Target, a helix-turn-helix transcriptional regulator from Micrococcaceae: MNRQEPEGPRFAAQDQPEQLLTRNQVAQWLNMAPKTLANLASSGRGPDYVKFPGGALRYERAVVEAWIASSRRSAA

Starting binder, a nanobody (VHH): EVQLVESGGGLVQPGGSLRLSCAASGSVSNIYFMAWYRQAPGKGRELVAGILDNGGTTYADSVKGRFTISRDNAKNTLYLQMNSLRPEDTAVYYCAFLLRQGIGGGSERYWGQGTLVTVSS

The two are predicted to dock like this:
Amino acid sequence: MNRQEPEGPRFAAQDQPEQLLTRNQVAQWLNMAPKTLANLASSGRGPDYVKFPGGALRYERAVVEAWIASSRRSAA
Amino acid sequence: EVQLVESGGGLVQPGGSLRLSCAASGSVSNIYFMAWYRQAPGKGRELVAGILDNGGTTYADSVKGRFTISRDNAKNTLYLQMNSLRPEDTAVYYCAFLLRQGIGGGSERYWGQGTLVTVSS
Repeated sequence: MNRQEPEGPRFAAQDQPEQLLTRNQVAQWLNMAPKTLANLASSGRGPDYVKFPGGALRYERAVVEAWIASSRRSAA
Repeated sequence: EVQLVESGGGLVQPGGSLRLSCAASGSVSNIYFMAWYRQAPGKGRELVAGILDNGGTTYADSVKGRFTISRDNAKNTLYLQMNSLRPEDTAVYYCAFLLRQGIGGGSERYWGQGTLVTVSS
């Protein structure tokens, strides 16, 4: 299997268990304003995201979970 | 150009252990997130474990306590120690790296080719 694909449409349902989240969804999850989350991303201090064609951006749930684990006190 | 190469897969009996490695080649800087995904025959890809550059980790519930993810940032290498393997762990394991494209630029995801792990009783 020799596949080099950023977010692969070929992953069929692969993204469903690992849901991609909008900034608003992540902000709700973290109990912060979406602008606060955007500022964290812009300063390199928040969970990062993937940019899609057309400017849409999405966060991977796994990345946000790992970020929470590393930032536990800051989330309080 | 970034290429990811997994190794360490193979055939193992239930209860056994394997250690997977994934190394990046080429010009690589500031790898933000590294993860292992797996895909069993006829199923979709699922996250196994992930680790941030600052050490934060996440694990799928099905592997907690059995698998340990780690990374060596100096070598740009990702590891997965898999213990107490079960037949349901049989899958092709893929590594994935997210490389930050500068502050505020988001990340670009790269995938390895996969390494087969077979757990057969």

The nanobody starts out against a target helix carrying A62, V63, E65, A66, W67 and S70. It also reaches S42, loop residues D48, Y49 and E60, and strand residue K51. Numbering runs sequentially along each chain, without an antibody scheme. All structures and binding effects here are computed, not measured. Each step mutates the incumbent, the best design so far.

Q: In the binder's CDR3, G104 makes backbone hydrogen bonds to target Y49 and K51. What does G104Y do?

A: Predicted binding is reduced, and the starting design stays. The variant has no reliable pose, so its contacts are unknown. A bulky ring may fit poorly where the loop runs so close to the target.

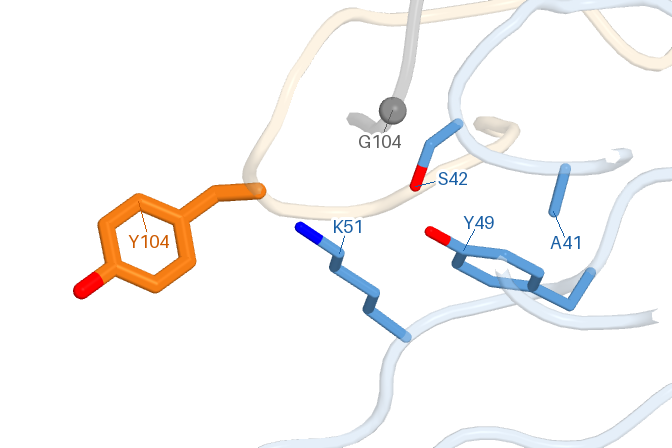
G104Y on the earlier pose near target Y49 and K51, with the old side chain gray, the new one orange and target residues blue. These views use one predicted model apiece and draw its polar contacts as dashes; a bond that most other predictions lack is treated as absent in the text.

Q: Binder Y32 in CDR1 lies against target D48 and V63 and hydrogen-bonds to the D48 backbone. G56 in CDR2 grazes target A66, A69 and S70. How does Y32F with G56P fare?

A: The pair is predicted to weaken binding greatly and is dropped. No placement is trustworthy. Phenylalanine lacks the hydrogen-bonding hydroxyl and proline restricts the backbone, so either could be responsible.

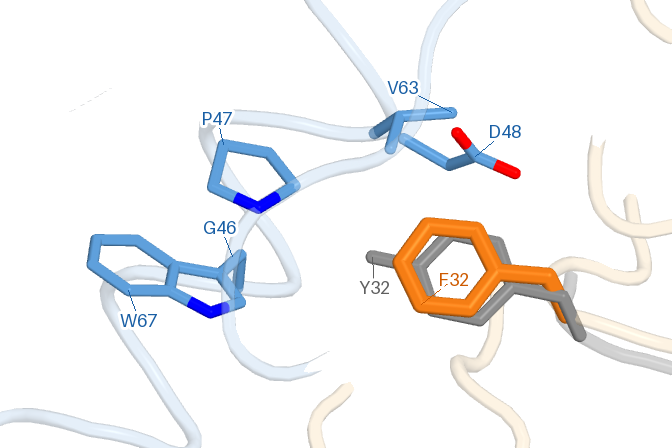
Y32F on the earlier pose, near target D48 and V63.

Q: Next to binder G56, T57 only brushes target E65, A66 and A69. What follows from G56K with T57L?

A: This is a much poorer predicted binder, with no dependable pose, and it is set aside. Such light contacts explain little, though CDR2 may need the flexibility of G56.

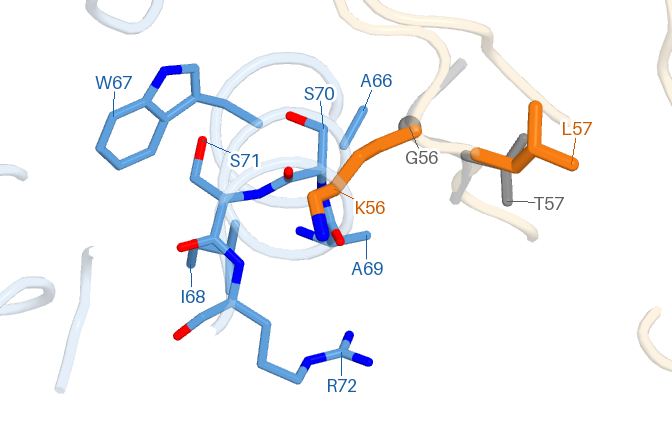
G56K and T57L on the earlier pose, near target A66, A69 and S70.

Q: In CDR3, binder R100 forms a salt bridge with target D48. S107 hydrogen-bonds to D48 and pairs backbones with target Y49. What about R100Y with S107R?

A: Predicted binding is sharply reduced, so neither is kept. The model cannot place the variant confidently. Both side chains that bond to D48 are replaced, and an arginine at 107 apparently cannot compensate.

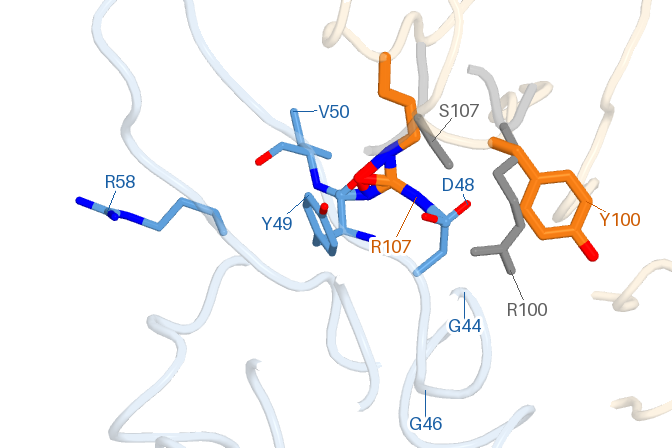
R100Y and S107R near target D48 and Y49.

Q: Binder F33 in CDR1 rests on target A62 and V63, and L52 in CDR2 on target A66 and W67. What is the effect of F33Y with L52Y?

A: The pair is expected to hurt badly and is discarded. Its pose is uncertain. This helix face is nonpolar, so added hydroxyls or extra bulk at 52 may suit it poorly.

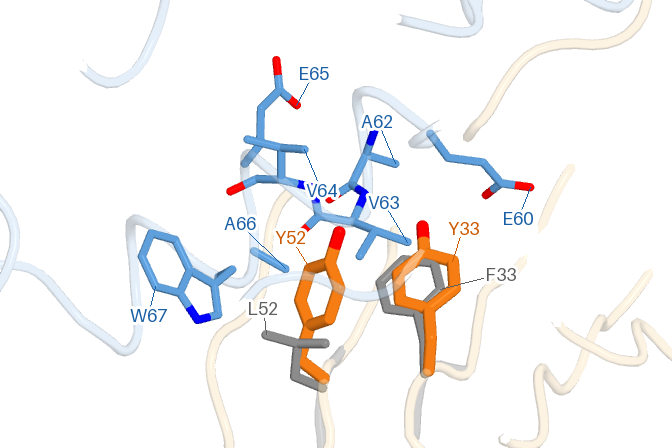
F33Y and L52Y on the earlier pose, near target A62, V63, A66 and W67.

Q: Binder Y32 and F33 together cover target D48, A62 and V63. How does Y32I with F33V compare?

A: It is predicted to diminish binding severely, leaving the incumbent in place. No convincing pose emerges. Smaller branched side chains probably cover less surface than the rings, and isoleucine cannot supply tyrosine's hydrogen bond.

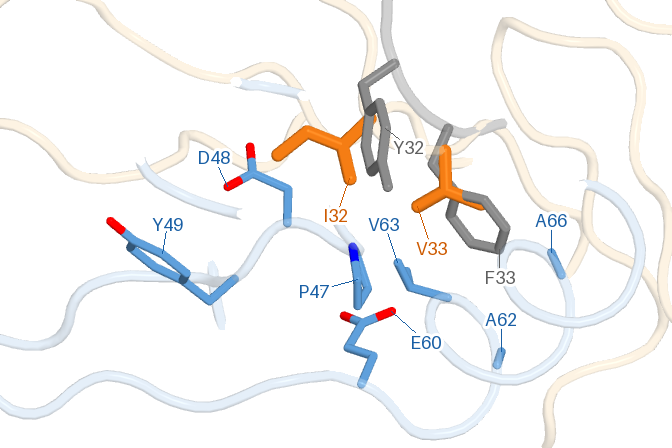
Y32I and F33V on the earlier pose, near target D48, A62 and V63.

Q: Binder R100 both lies against target D48 and pairs with its charge. What does R100Y do alone?

A: Predicted binding is greatly reduced, and R100 stays. The pose is unreliable, but this mutation evidently suffices for a large loss without S107R. The likely cost is the salt bridge, which neutral tyrosine cannot make.

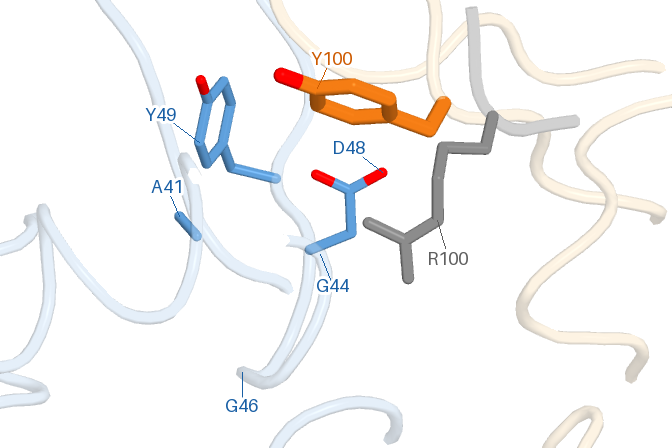
R100Y on the earlier pose, near target D48.

Q: Binder T57 skims the target helix, while R100 pairs with target D48. What happens with T57N and R100W?

A: The variant is a far poorer predicted binder and is not retained. It lacks a credible pose. A second aromatic replacement fits the idea that charge matters at 100, although T57N may contribute.

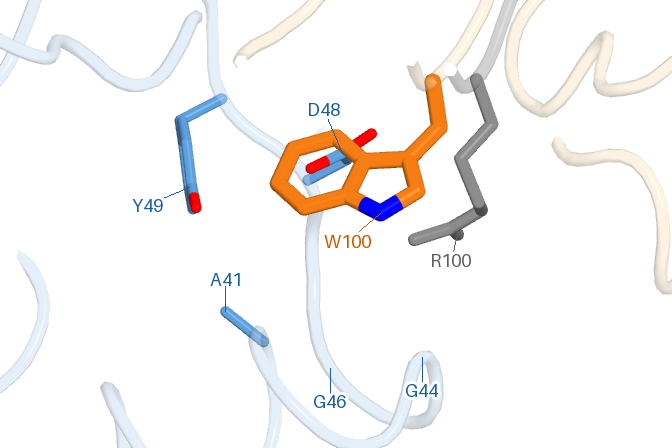
R100W on the earlier pose, near target D48.

Q: Binder R109 in CDR3 forms a salt bridge with target E60, close to where F33 meets target A62 and V63. What comes of F33Y with R109W?

A: These are predicted to weaken binding substantially, and the starting design remains. The placement is unresolved. Tryptophan cannot pair with the charge on E60, but the added hydroxyl at 33 could also be costly.

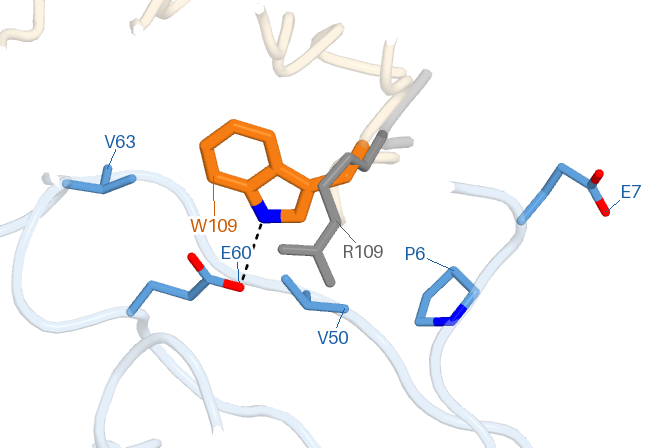
R109W near target E60 and V63.

Q: Binder Y32 contacts target D48 and V63. T58 in CDR2 touches target A62 and hydrogen-bonds to E65. How does Y32E with T58S turn out?

A: Predicted binding is much reduced, and both are dropped. No firm pose is found. Serine keeps a hydroxyl, so the likelier cause is trading a ring for a negative charge beside acidic D48, though the effects are not separated.

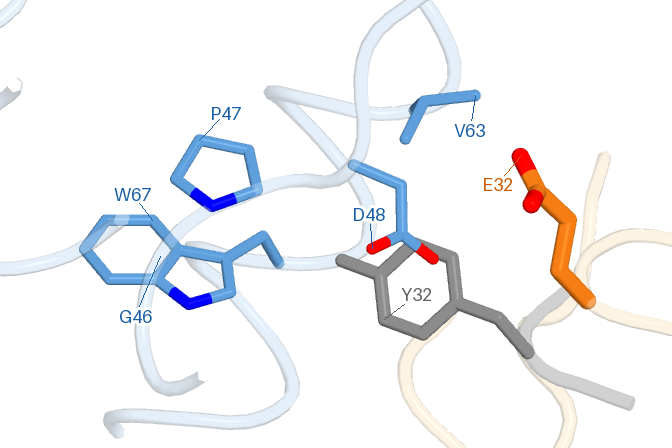
Y32E near target D48 and V63.

Q: The listed partner of binder R109 is target E60, through a salt bridge. What does R109K do?

A: Predicted binding is improved, and this becomes the incumbent. K109 keeps the salt bridge and also packs against E60, while binder G104 loses its backbone hydrogen bond to target K51. Lysine may preserve the charge pairing with a closer fit.

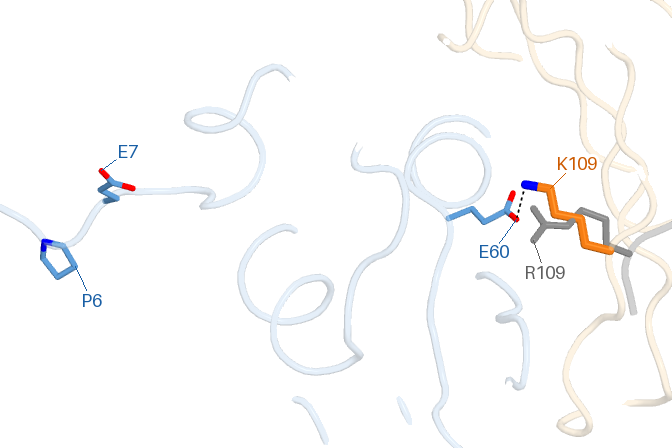
R109K near target E60.

Q: Binder G104 now makes a backbone hydrogen bond to target Y49, and neighboring G105 lightly touches Y49 and K51. What is the result of G104D with G105E?

A: The pair is predicted to strengthen binding and joins R109K in the incumbent. D104 keeps the backbone bond, adds another hydrogen bond to Y49 and nestles against target A41 and S42. E105 forms a salt bridge with target K51. Compact, polar aspartate seems to suit a spot where tyrosine does not, but the gain belongs to the pair.

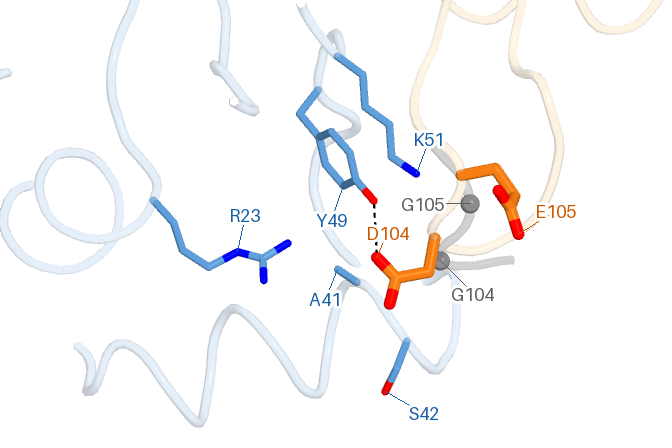
G104D and G105E near target A41, S42, Y49 and K51.

Q: In CDR2, binder G55 has no consistent target contact, and T57 just reaches target A66 and A69. What do G55Y and T57W do?

A: Together they are predicted to boost binding, and both are carried forward. Y55 lies on target S70, R73 and S74, W57 lies on R73, and each makes a backbone hydrogen bond to R73. Binder D53 replaces N54 in hydrogen-bonding to S70, and F33 gains the A66 contact that T58 loses. Aromatic rings pack well against arginine, so extending the interface to R73 plausibly explains the gain.

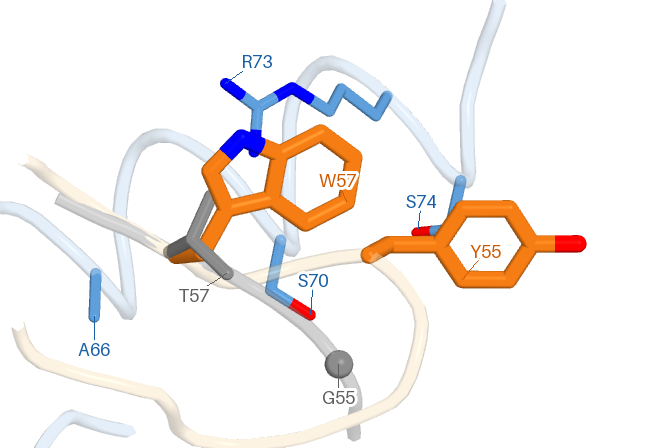
G55Y and T57W near target S70, R73 and S74, with the old binder laid onto the new pose.

Q: Binder Y32 still contacts target D48 and V63, and L52 still covers target A66 and W67. How does Y32R with L52I fare?

A: It is a much poorer predicted binder and is not adopted. R32 forms a salt bridge with D48 but gives up the backbone hydrogen bond and V63, while I52 keeps its partners and adds S70. The pose shifts, and although some contacts appear elsewhere, binder D104 loses A41 and its backbone bond to Y49, and E105 loses its salt bridge to K51. One new charge pair apparently cannot offset this disruption.

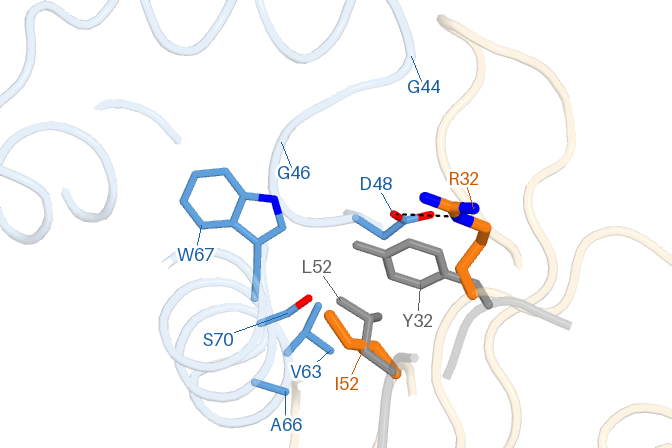
Y32R and L52I near target D48, V63, A66, W67 and S70.

Q: In CDR3, binder L98 grazes target E60 and V63, and G106 grazes target D48 and Y49. What about L98D with G106Y?

A: Predicted binding is strongly reduced, so the incumbent holds. There is no reliable pose to inspect. Aspartate may be repelled by E60, or replacing glycine may distort the loop.

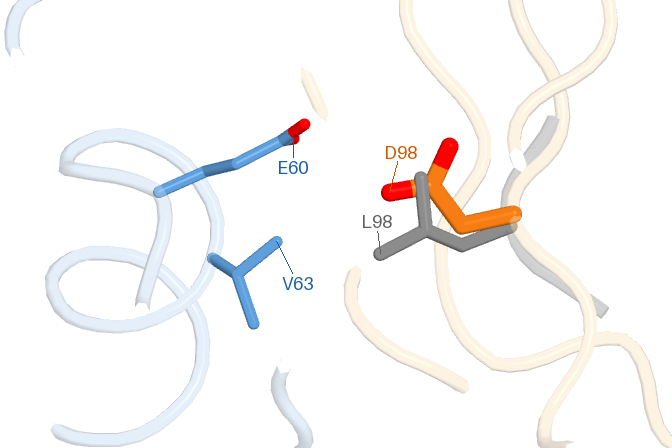
L98D on the earlier pose, near target E60 and V63.

Q: Binder Y32 sits on target D48 and V63, while G56 lightly touches target A66, A69, S70 and R73. What follows from Y32A with G56E?

A: The pair is expected to hurt considerably and is left behind. A32 retains only contact with D48. E56 lies against A69 and S70 and forms a salt bridge with R73. The binder shifts, picking up contacts such as target P9, but Y55 stops packing against S70 and R73, and D53 loses its bond to S70. The missing ring at 32 and the rearranged CDR2 could both contribute.

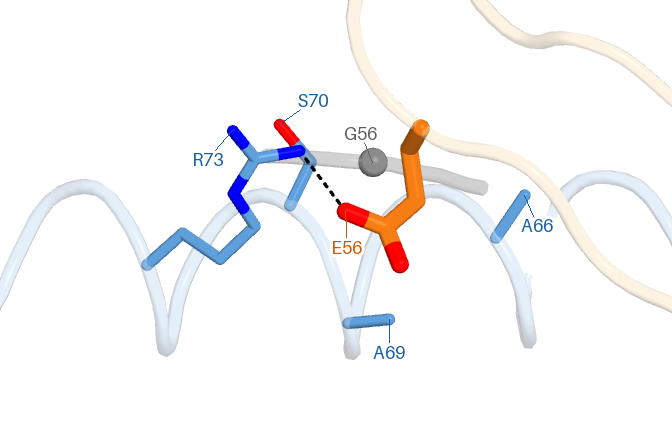
G56E near target A66, A69, S70 and R73.

Q: Binder K109 rests against target E60 and forms a salt bridge with it. What does K109N do?

A: It is predicted to diminish binding greatly, and lysine stays. No confident placement results. Asparagine is shorter and neutral, suggesting that this position needs a long, positive side chain, as both arginine and lysine provide.

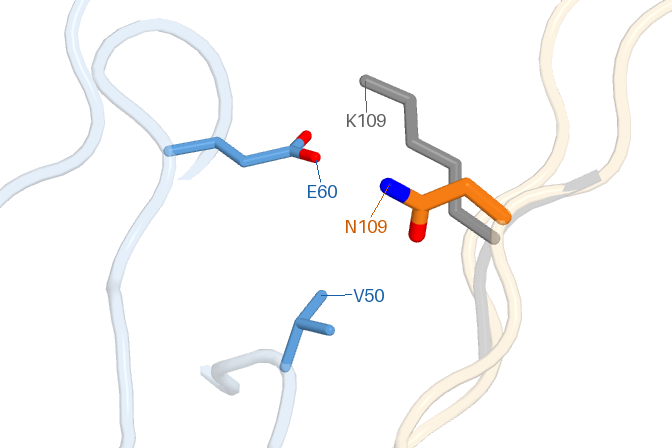
K109N on the earlier pose, near target E60.

Q: Binder F33 now covers target A62, V63 and A66, while G106 skims target D48 and Y49. How does F33S with G106A compare?

A: Predicted binding is heavily reduced, and neither is kept. The pose is again uncertain. Serine probably leaves the nonpolar patch uncovered, although even alanine might strain the loop at 106.

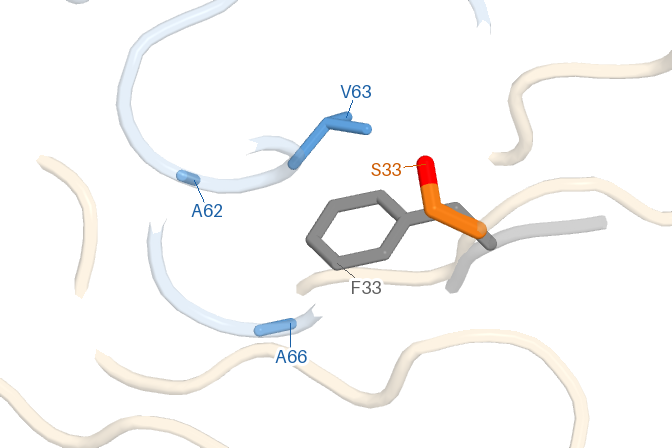
F33S on the earlier pose, near target A62, V63 and A66.

The best design carries G55Y, T57W, G104D, G105E and R109K. It is a far better predicted binder than the start, with moderate confidence in its modelled interface.

Final sequence: EVQLVESGGGLVQPGGSLRLSCAASGSVSNIYFMAWYRQAPGKGRELVAGILDNYGWTYADSVKGRFTISRDNAKNTLYLQMNSLRPEDTAVYYCAFLLRQGIDEGSEKYWGQGTLVTVSS

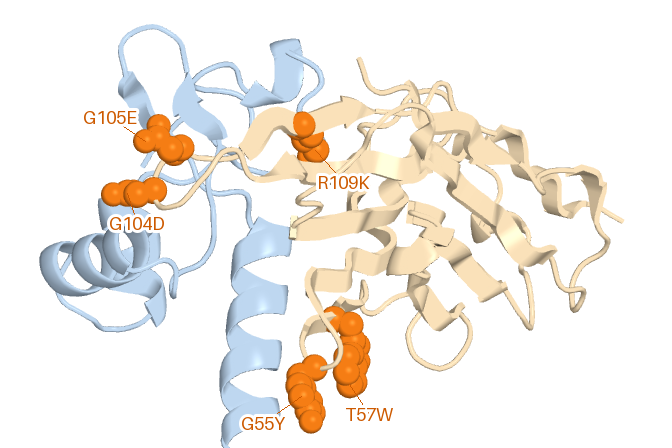
The final complex, with the target pale blue, the binder pale orange and side chains that differ from the start as orange spheres.

The predictions favor a binder that covers the target's nonpolar helix face and matches the charges around it. Binder F33 and L52 supply hydrophobic packing on A62, V63, A66 and W67, while Y32 offers a ring and a hydroxyl beside D48. These positions change only in paired mutations, so their individual importance is inferred. Farther along the helix, aromatic Y55 and W57 are favored together against R73, with D53 and T58 hydrogen-bonding to target S70 and E65.

In CDR3, the clearest preference is a positive charge at 109 facing target E60, with lysine ahead of arginine. Acidic D104 and E105 are favored as a pair near target Y49 and K51, and S107 bonds to D48 and Y49. R100 is preferred to tyrosine in the starting design, though its salt bridge is not among the final contacts.

The predictions argue against neutral residues at 109 and aromatic rings at 100 or 104. More tentatively, they discourage replacing Y32, F33, L52 or the glycines at 56 and 106, or adding a salt bridge at the expense of existing contacts.